# Designing a minibinder against a HicB family protein

Target, a HicB family protein: MKYKYIVYVDDNFHFQDETERYRVGEFDSCDEALTVCKEIVDEYFERLEKGKSSFKELWDGYMLYGEDPFISTSDPECKFSAWDYAKERCMEFANQERPAD

Starting binder: SREELIEEILENLFGEPFQQEVRESVGEERAEEVMAELKAEMEARLEEALEKAPEEMTPAEFLELILKIKEIWMEIKDGFRQWAQEQ

In silico complex, binder last:
């Protein structure tokens, strides 16, 4: 049984205009597609300085300016939620212990 | 107006890119029914979220509304994608 894994990206910003989507590529495994999706979400966070922003500031920024990759596949065990992943990254980047250090 | 904003949002979110995603996921025979169900759910959520006319909102209230709408839309899209994969 062979599955295809196609990664698309939706635009998070322009719901008041027509939604735009672009195709990133086709992959032979879920792991490859997952890696690509995570890299796309991480690009938003890589320009940020850890410990500078609160969770809410980070999350609101991602919702406004980040990208929403998703995997189009028939494989029922290949699941990815860009928003769940981005929330985890927001928690890692959040400014929670600045005064102590 | 409130009603005009809701209709504009629905037209933009349920445009051709998403319609094509639905057709690819459930087939053309079922796509119209599935689209109608998702659109009705989004419309109900928009009616609830826009408790007053956008003209009556402060800029801060409007920004919070936009963020809430984006969150609702992502919940609907993720729910559809998960449901479709399980079919």
């Amino acid at each position: 049984m062979k599955y295809k894994y196609i990664v698309y990206v939706d635009d998070n910003f322009h719901f008041q205009d027509e939604t735009e989507r672009y195709r990133v590529g086709e992959f032979d495994s879920c792991d490859e597609a997952l890696t690509v999706c995570k890299e796309i979400v991480d690009e938003y966070f890589e320009r940020l300085e850890k410990g500078k922003s609160s969770f809410k500031e980070l999350w609101d920024g991602y919702m406004l300016y980040g990208e929403d990759p998703f995997i189009s596949t028939s494989d029922p065990e290949c699941k990815f939620s860009a928003w769940d992943y981005a929330k985890e990254r927001c928690m890692e980047f959040a400014n929670q212990e600045r005064p102590a250090d | 107006s409130r009603e005009e904003l809701i209709e504009e949002i629905l037209e933009n979110l349920f445009g051709e890119p998403f319609q094509q995603e639905v057709r690819e996921s459930v087939g053309e025979e079922r796509a119209e029914e599935v689209m109608a169900e998702l659109k009705a759910e989004m419309e109900a959520r928009l009616e609830e979220a826009l408790e007053k006319a956008p003209e009556e909102m402060t800029p801060a209230e409007f920004l919070e509304l936009i963020l809430k709408i984006k969150e609702i839309w992502m919940e609907i899209k993720d729910g559809f994608r998960q449901w479709a994969q399980e079919q």

All structures and binding outcomes here are computed from models of the complex, not measured.

## 1. How should the R81V mutant rank against the parent sequence, the best binder so far?

Below it, by prediction. Binder R81, on helix 4, forms a salt bridge with target D10 and lies against target F70. Valine has neither the charge nor the reach, which may be why the mutant cannot be placed reliably. R81 stays.

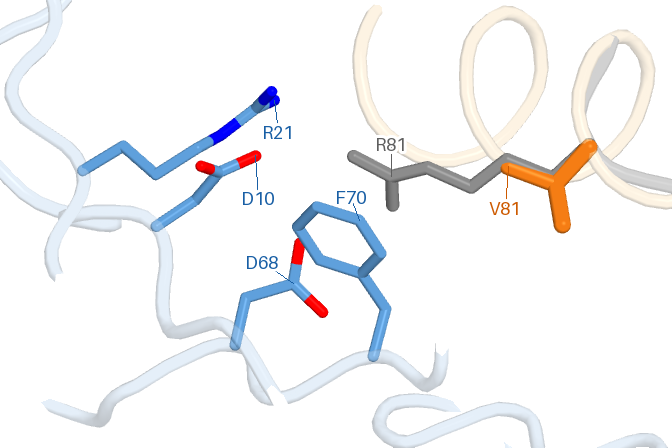
R81V laid onto the earlier design's pose near target D10, R21, D68 and F70, with the old side chain gray, the new one orange and target residues blue. Only one of the repeated predictions is pictured each time, with dashes for its possible hydrogen bonds; a bond that most other predictions lack is treated as absent in the text.

## 2. What does L67I do to binding?

It enhances predicted binding, and the mutant becomes the parent sequence. Both side chains sit on helix 4 against target D60, M63 and L64. Isoleucine's branching may fit this patch better: nearby, binder M74 gains contacts with target M63 and A82, although binder E64 loses its salt bridge to target K56.

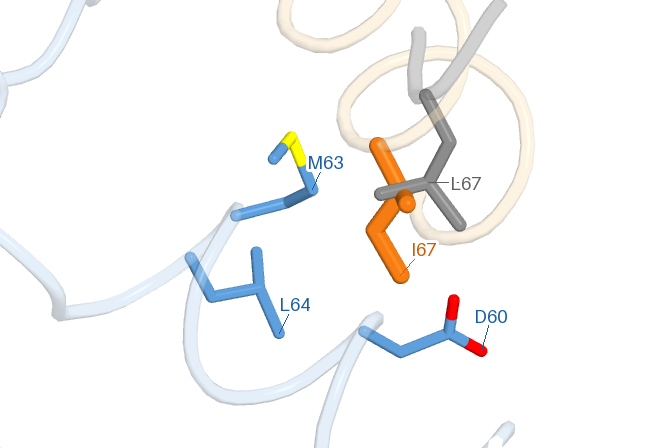
L67I beside target D60, M63 and L64.

## 3. Is binding worse or better with N12E, L63K and E71Q?

Far worse, as modelled, with no dependable pose. Binder N12, on helix 1, hydrogen-bonds to the backbone of target F15. On helix 4, L63 touches target L64, and E71 hydrogen-bonds to target W59. The two added charges or the altered hydrogen bonding could be responsible. None of the mutations is kept.

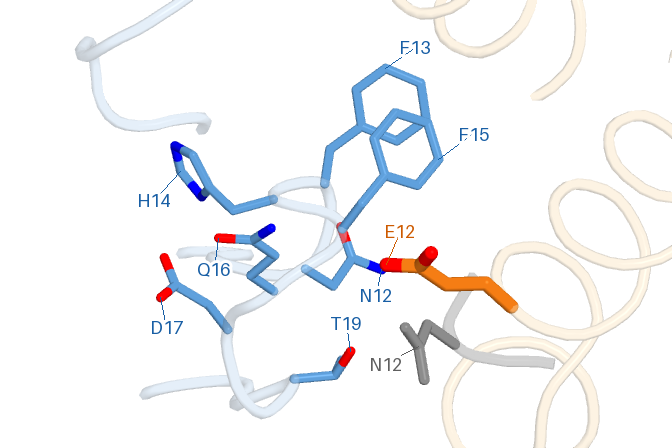
N12E by the target loop that includes F15, Q16, D17 and T19.

## 4. Do L65F, I67L and D78N amount to a gain, a loss or neither?

A predicted loss, so all are dropped. Binder position 65 makes no steady target contact either way, L67 meets the same patch as I67, and N78 keeps the hydrogen bond to target S81. Binder M74 loses touch with target A82. Undoing L67I is a plausible cause, though not isolated here.

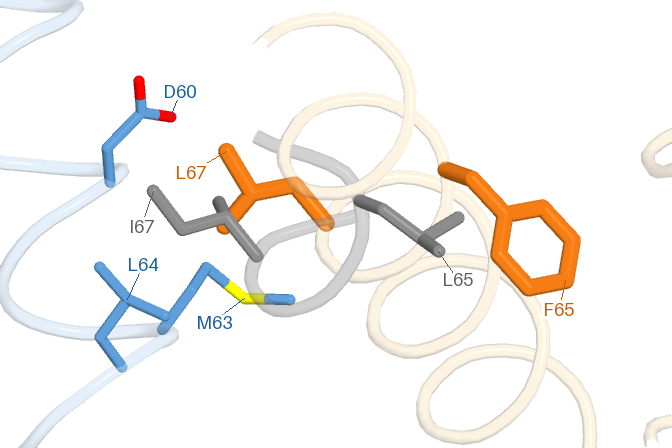
I67L and L65F, with target D60, M63 and L64.

## 5. Will the target be bound less tightly after K70I?

Yes, much less tightly, the model predicts, and no clear pose emerges. Binder K70, on helix 4, rests against target F13 and M63 and hydrogen-bonds to the backbone of target M63 and L64. Isoleucine's side chain cannot donate such bonds, a likely reason for the drop. The mutation is discarded.

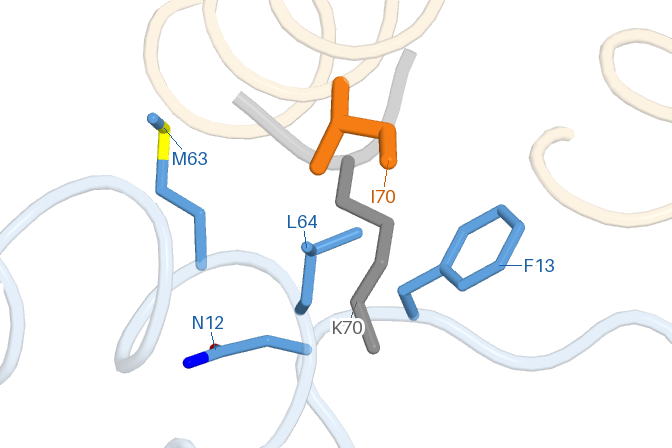
K70I among target N12, F13, M63 and L64.

## 6. Where should the E8Q, M74Y and Q85L mutant rank?

Far below the parent sequence in predicted binding, with its position on the target uncertain. Binder E8 only grazes the target, but M74 nestles among target Y62, M63, D68, A82 and W83, and Q85 hydrogen-bonds to the backbone of target C78. Tyrosine may crowd the site, and leucine cannot make that bond. The blame cannot be divided, and none is kept.

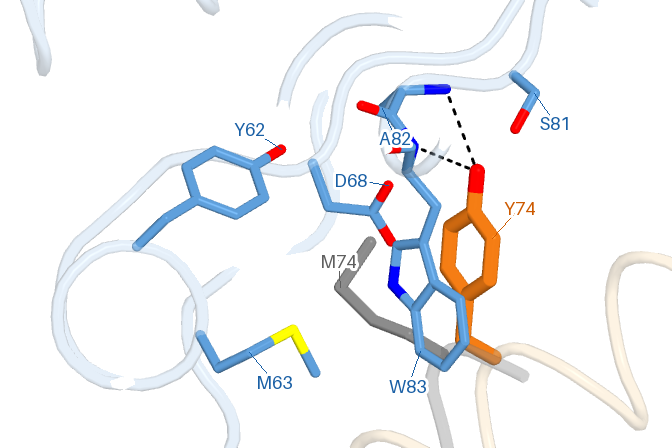
M74Y among target Y62, M63, D68, A82 and W83.

## 7. What is the consequence of E86D for binding?

Predicted binding is enhanced, and D86 is carried forward. In the parent sequence, binder E86, at the end of helix 4, has no steady target partner. Aspartate forms a salt bridge with target K79, perhaps because its shorter side chain holds the charge in a better place.

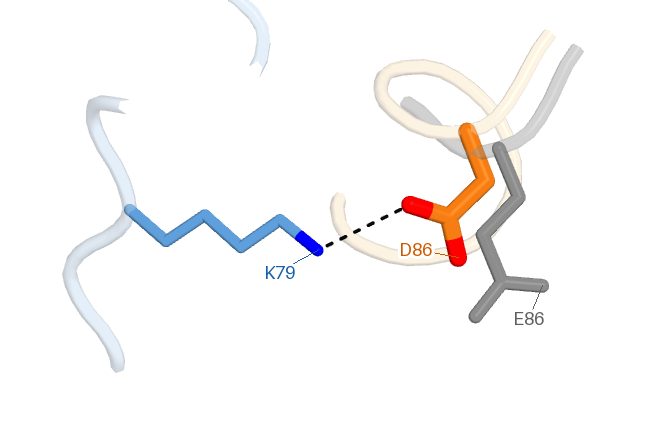
E86D beside target K79.

## 8. Does I66R make binding worse or better?

Worse, by prediction, so I66 remains. Both binder side chains touch target F15 from helix 4, and the contact pattern hardly changes. A compact hydrophobic group presumably suits that aromatic ring better than a flexible, charged one.

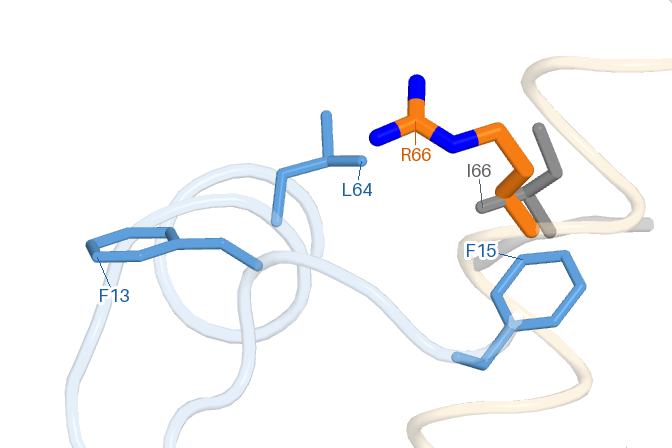
I66R near target F13, F15 and L64.

## 9. Is I67Y a gain, a loss or neutral?

A large predicted loss, leaving no trustworthy pose. Binder I67 fits against target D60, M63 and L64, where even leucine does less well. A tyrosine ring is probably too bulky for this spot, and I67 is retained.

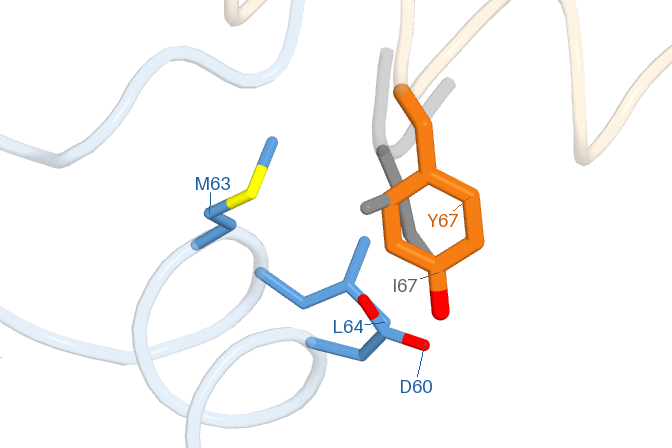
I67Y against target D60, M63 and L64.

## 10. Will I67K, K70R and D78E loosen the binder's hold?

Yes, greatly, according to the prediction, and the complex is left undefined. Lysine brings charge to binder I67's largely hydrophobic site. Arginine enlarges K70, which here bonds to the backbone of target N12, F13 and L64, and glutamate lengthens D78, which bonds to target S81. Any could spoil the fit, and all are set aside.

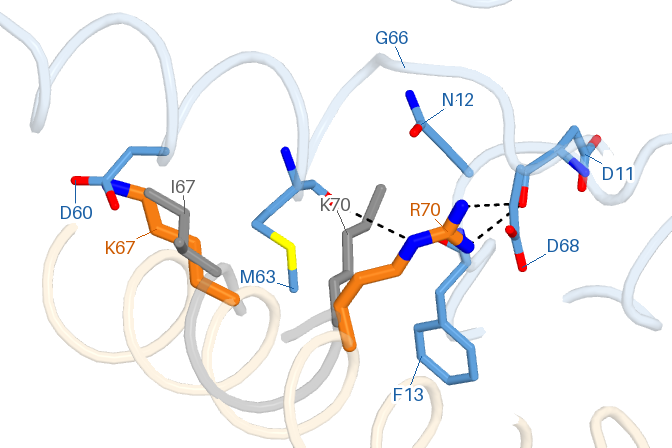
K70R and I67K near target N12, F13, D60 and M63.

## 11. How should K70N rank against the parent sequence?

About level in predicted binding, so K70 stays for now. Binder N70 hydrogen-bonds to the backbone of target F13 and M63, while binder I9 and L13 gain contacts with target F13. This suggests that position 70 needs a hydrogen-bond donor more than a positive charge.

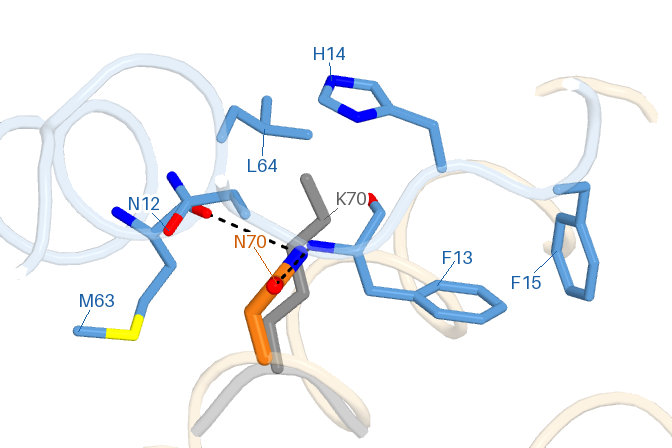
K70N among target N12, F13, F15, M63 and L64.

## 12. What do E47R, K70N and M74L together do to binding?

They greatly enhance predicted binding, and all enter the parent sequence. Binder position 47, on helix 3, has no steady target contact before or after. N70 bonds to the backbone of target N12 and M63. L74 keeps methionine's contacts with target M63 and W83, loses those with Y62, D68 and A82, and adds target N12.

K70N alone changes little, so the gain presumably involves the other mutations. A closer fit of L74 beside N70 is plausible but not isolated.

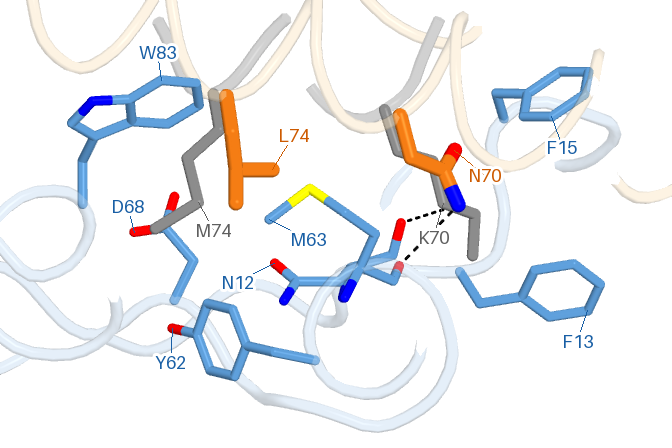
K70N and M74L near target N12, F13, M63 and W83.

## 13. Is binding worse or better with L13I?

Neither: the prediction is about the same, and L13 stays. Binder position 13, on helix 1, only brushes target T19 with either side chain, so its shape probably matters little.

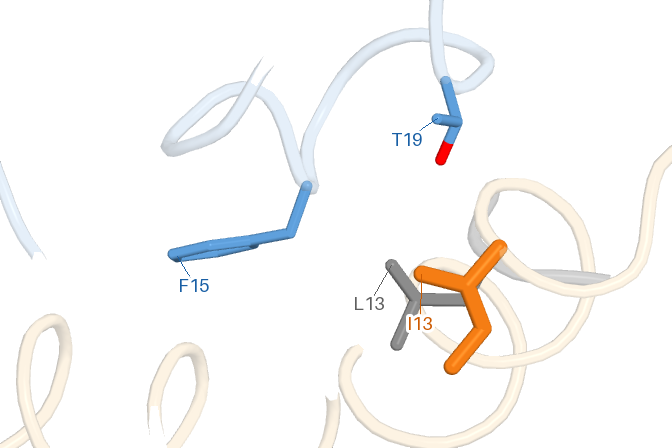
L13I near target F15 and T19.

## 14. Does E21R count as a gain, a loss or neutral?

A large predicted loss, so E21 is kept. Binder E21, on helix 2, forms a salt bridge with target R21 and touches target F70. Arginine gains salt bridges to target D10 and E18, but leaves F70 and puts a like charge beside target R21, which also loses its contacts with binder P17. Pairing with target R21 appears to matter more than the new bridges.

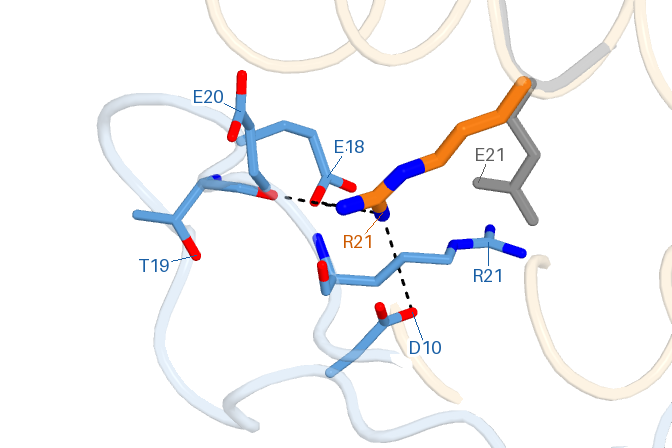
E21R near target D10, E18 and R21, with the old binder laid onto the new pose.

## 15. Will the target be held less tightly after L13H?

No, about equally tightly, as modelled, and the parent sequence stands. Binder H13 skims target F15 and T19, where leucine skims only T19. Such light contact may explain why a more polar side chain is tolerated.

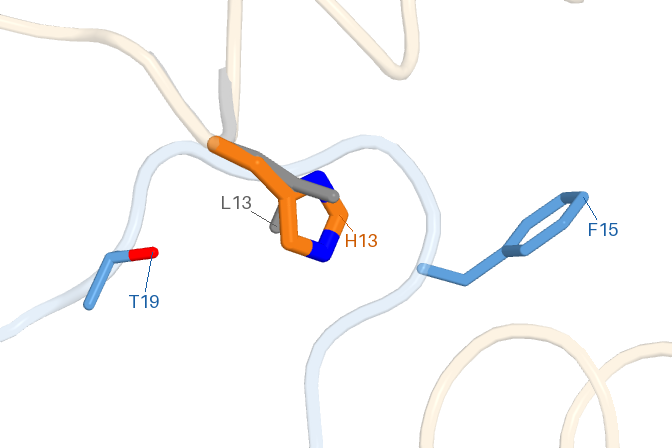
L13H near target F15 and T19.

## 16. Where should the E21L, L63I and I67K mutant rank?

Far below the parent sequence, by prediction, with no convincing pose. E21L removes the charge that pairs with target R21, L63I reshapes a contact with target L64, and I67K puts charge beside target M63 and L64. Their effects cannot be separated, and none is adopted.

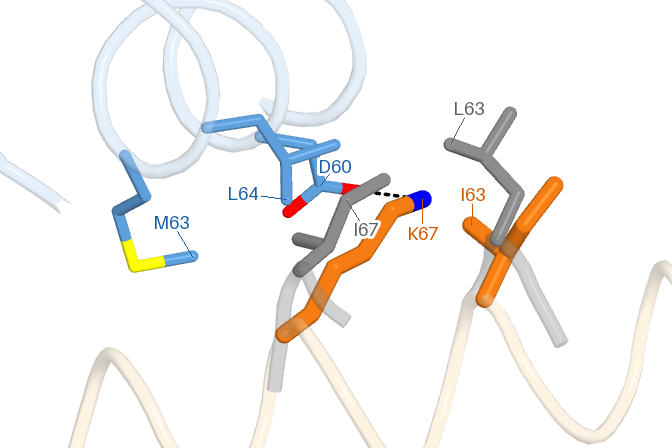
I67K and L63I beside target D60, M63 and L64.

## 17. What does N70D mean for binding?

Predicted binding is greatly reduced, so N70 stays. Binder N70 hydrogen-bonds to the backbone of target N12 and M63. Aspartate still touches M63 but loses both bonds, and binder L74 loses contact with target N12. Aspartate matches asparagine in size, so replacing a donor with a negative charge near backbone oxygens is the likely cause.

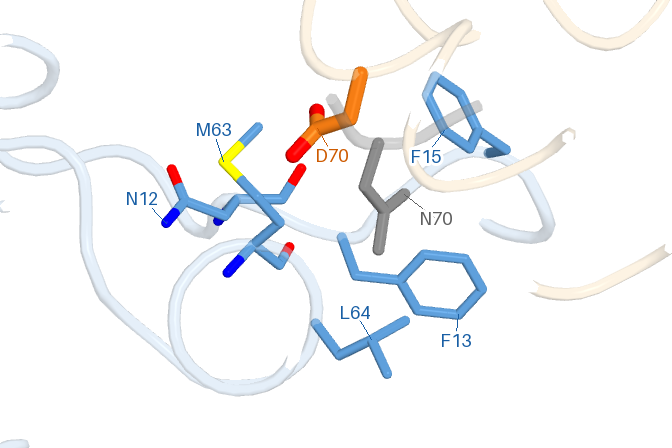
N70D among target N12, F13, F15, M63 and L64.

## The best design and what this target favors

The best design is mutant 12, which carries E47R, L67I, K70N, M74L and E86D. Its modelled interface is confident, and its predicted binding is far better than the starting binder's.

Final binder: SREELIEEILENLFGEPFQQEVRESVGEERAEEVMAELKAEMEARLREALEKAPEEMTPAEFLELIIKINEIWLEIKDGFRQWAQDQ

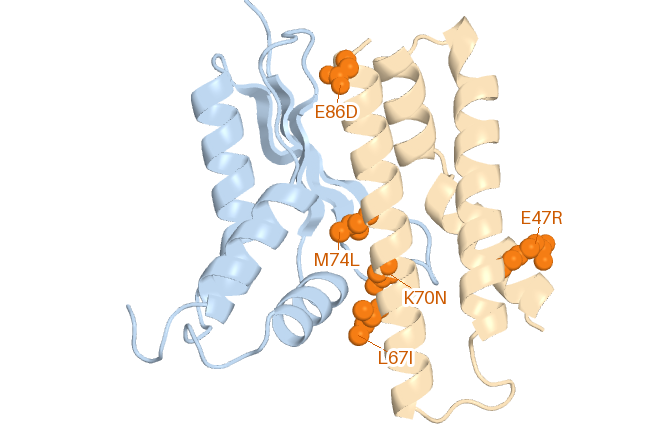
The final complex, with the target pale blue, the binder pale orange and side chains that differ from the start as orange spheres.

Helix 4 carries most of the interface. The predictions favor compact hydrophobic side chains along it: binder I66 against target F15, I67 against target M63 and L64, and, on evidence from combined mutations only, L74 against target M63 and W83. Between these, position 70 suits a hydrogen-bond donor, asparagine or lysine, for the target's backbone.

Around this core, the predictions favor matched charges: binder E21 with target R21, binder R81 with target D10 and D68, and binder D86 with target K79. Binder position 13 is tolerant, accepting leucine, isoleucine or histidine.

The models argue against arginine at binder position 21 or 66, tyrosine at 67, isoleucine or aspartate at 70, and valine at 81. Lysine at 67 and tyrosine at 74 are also suspect, though they appear only alongside other mutations.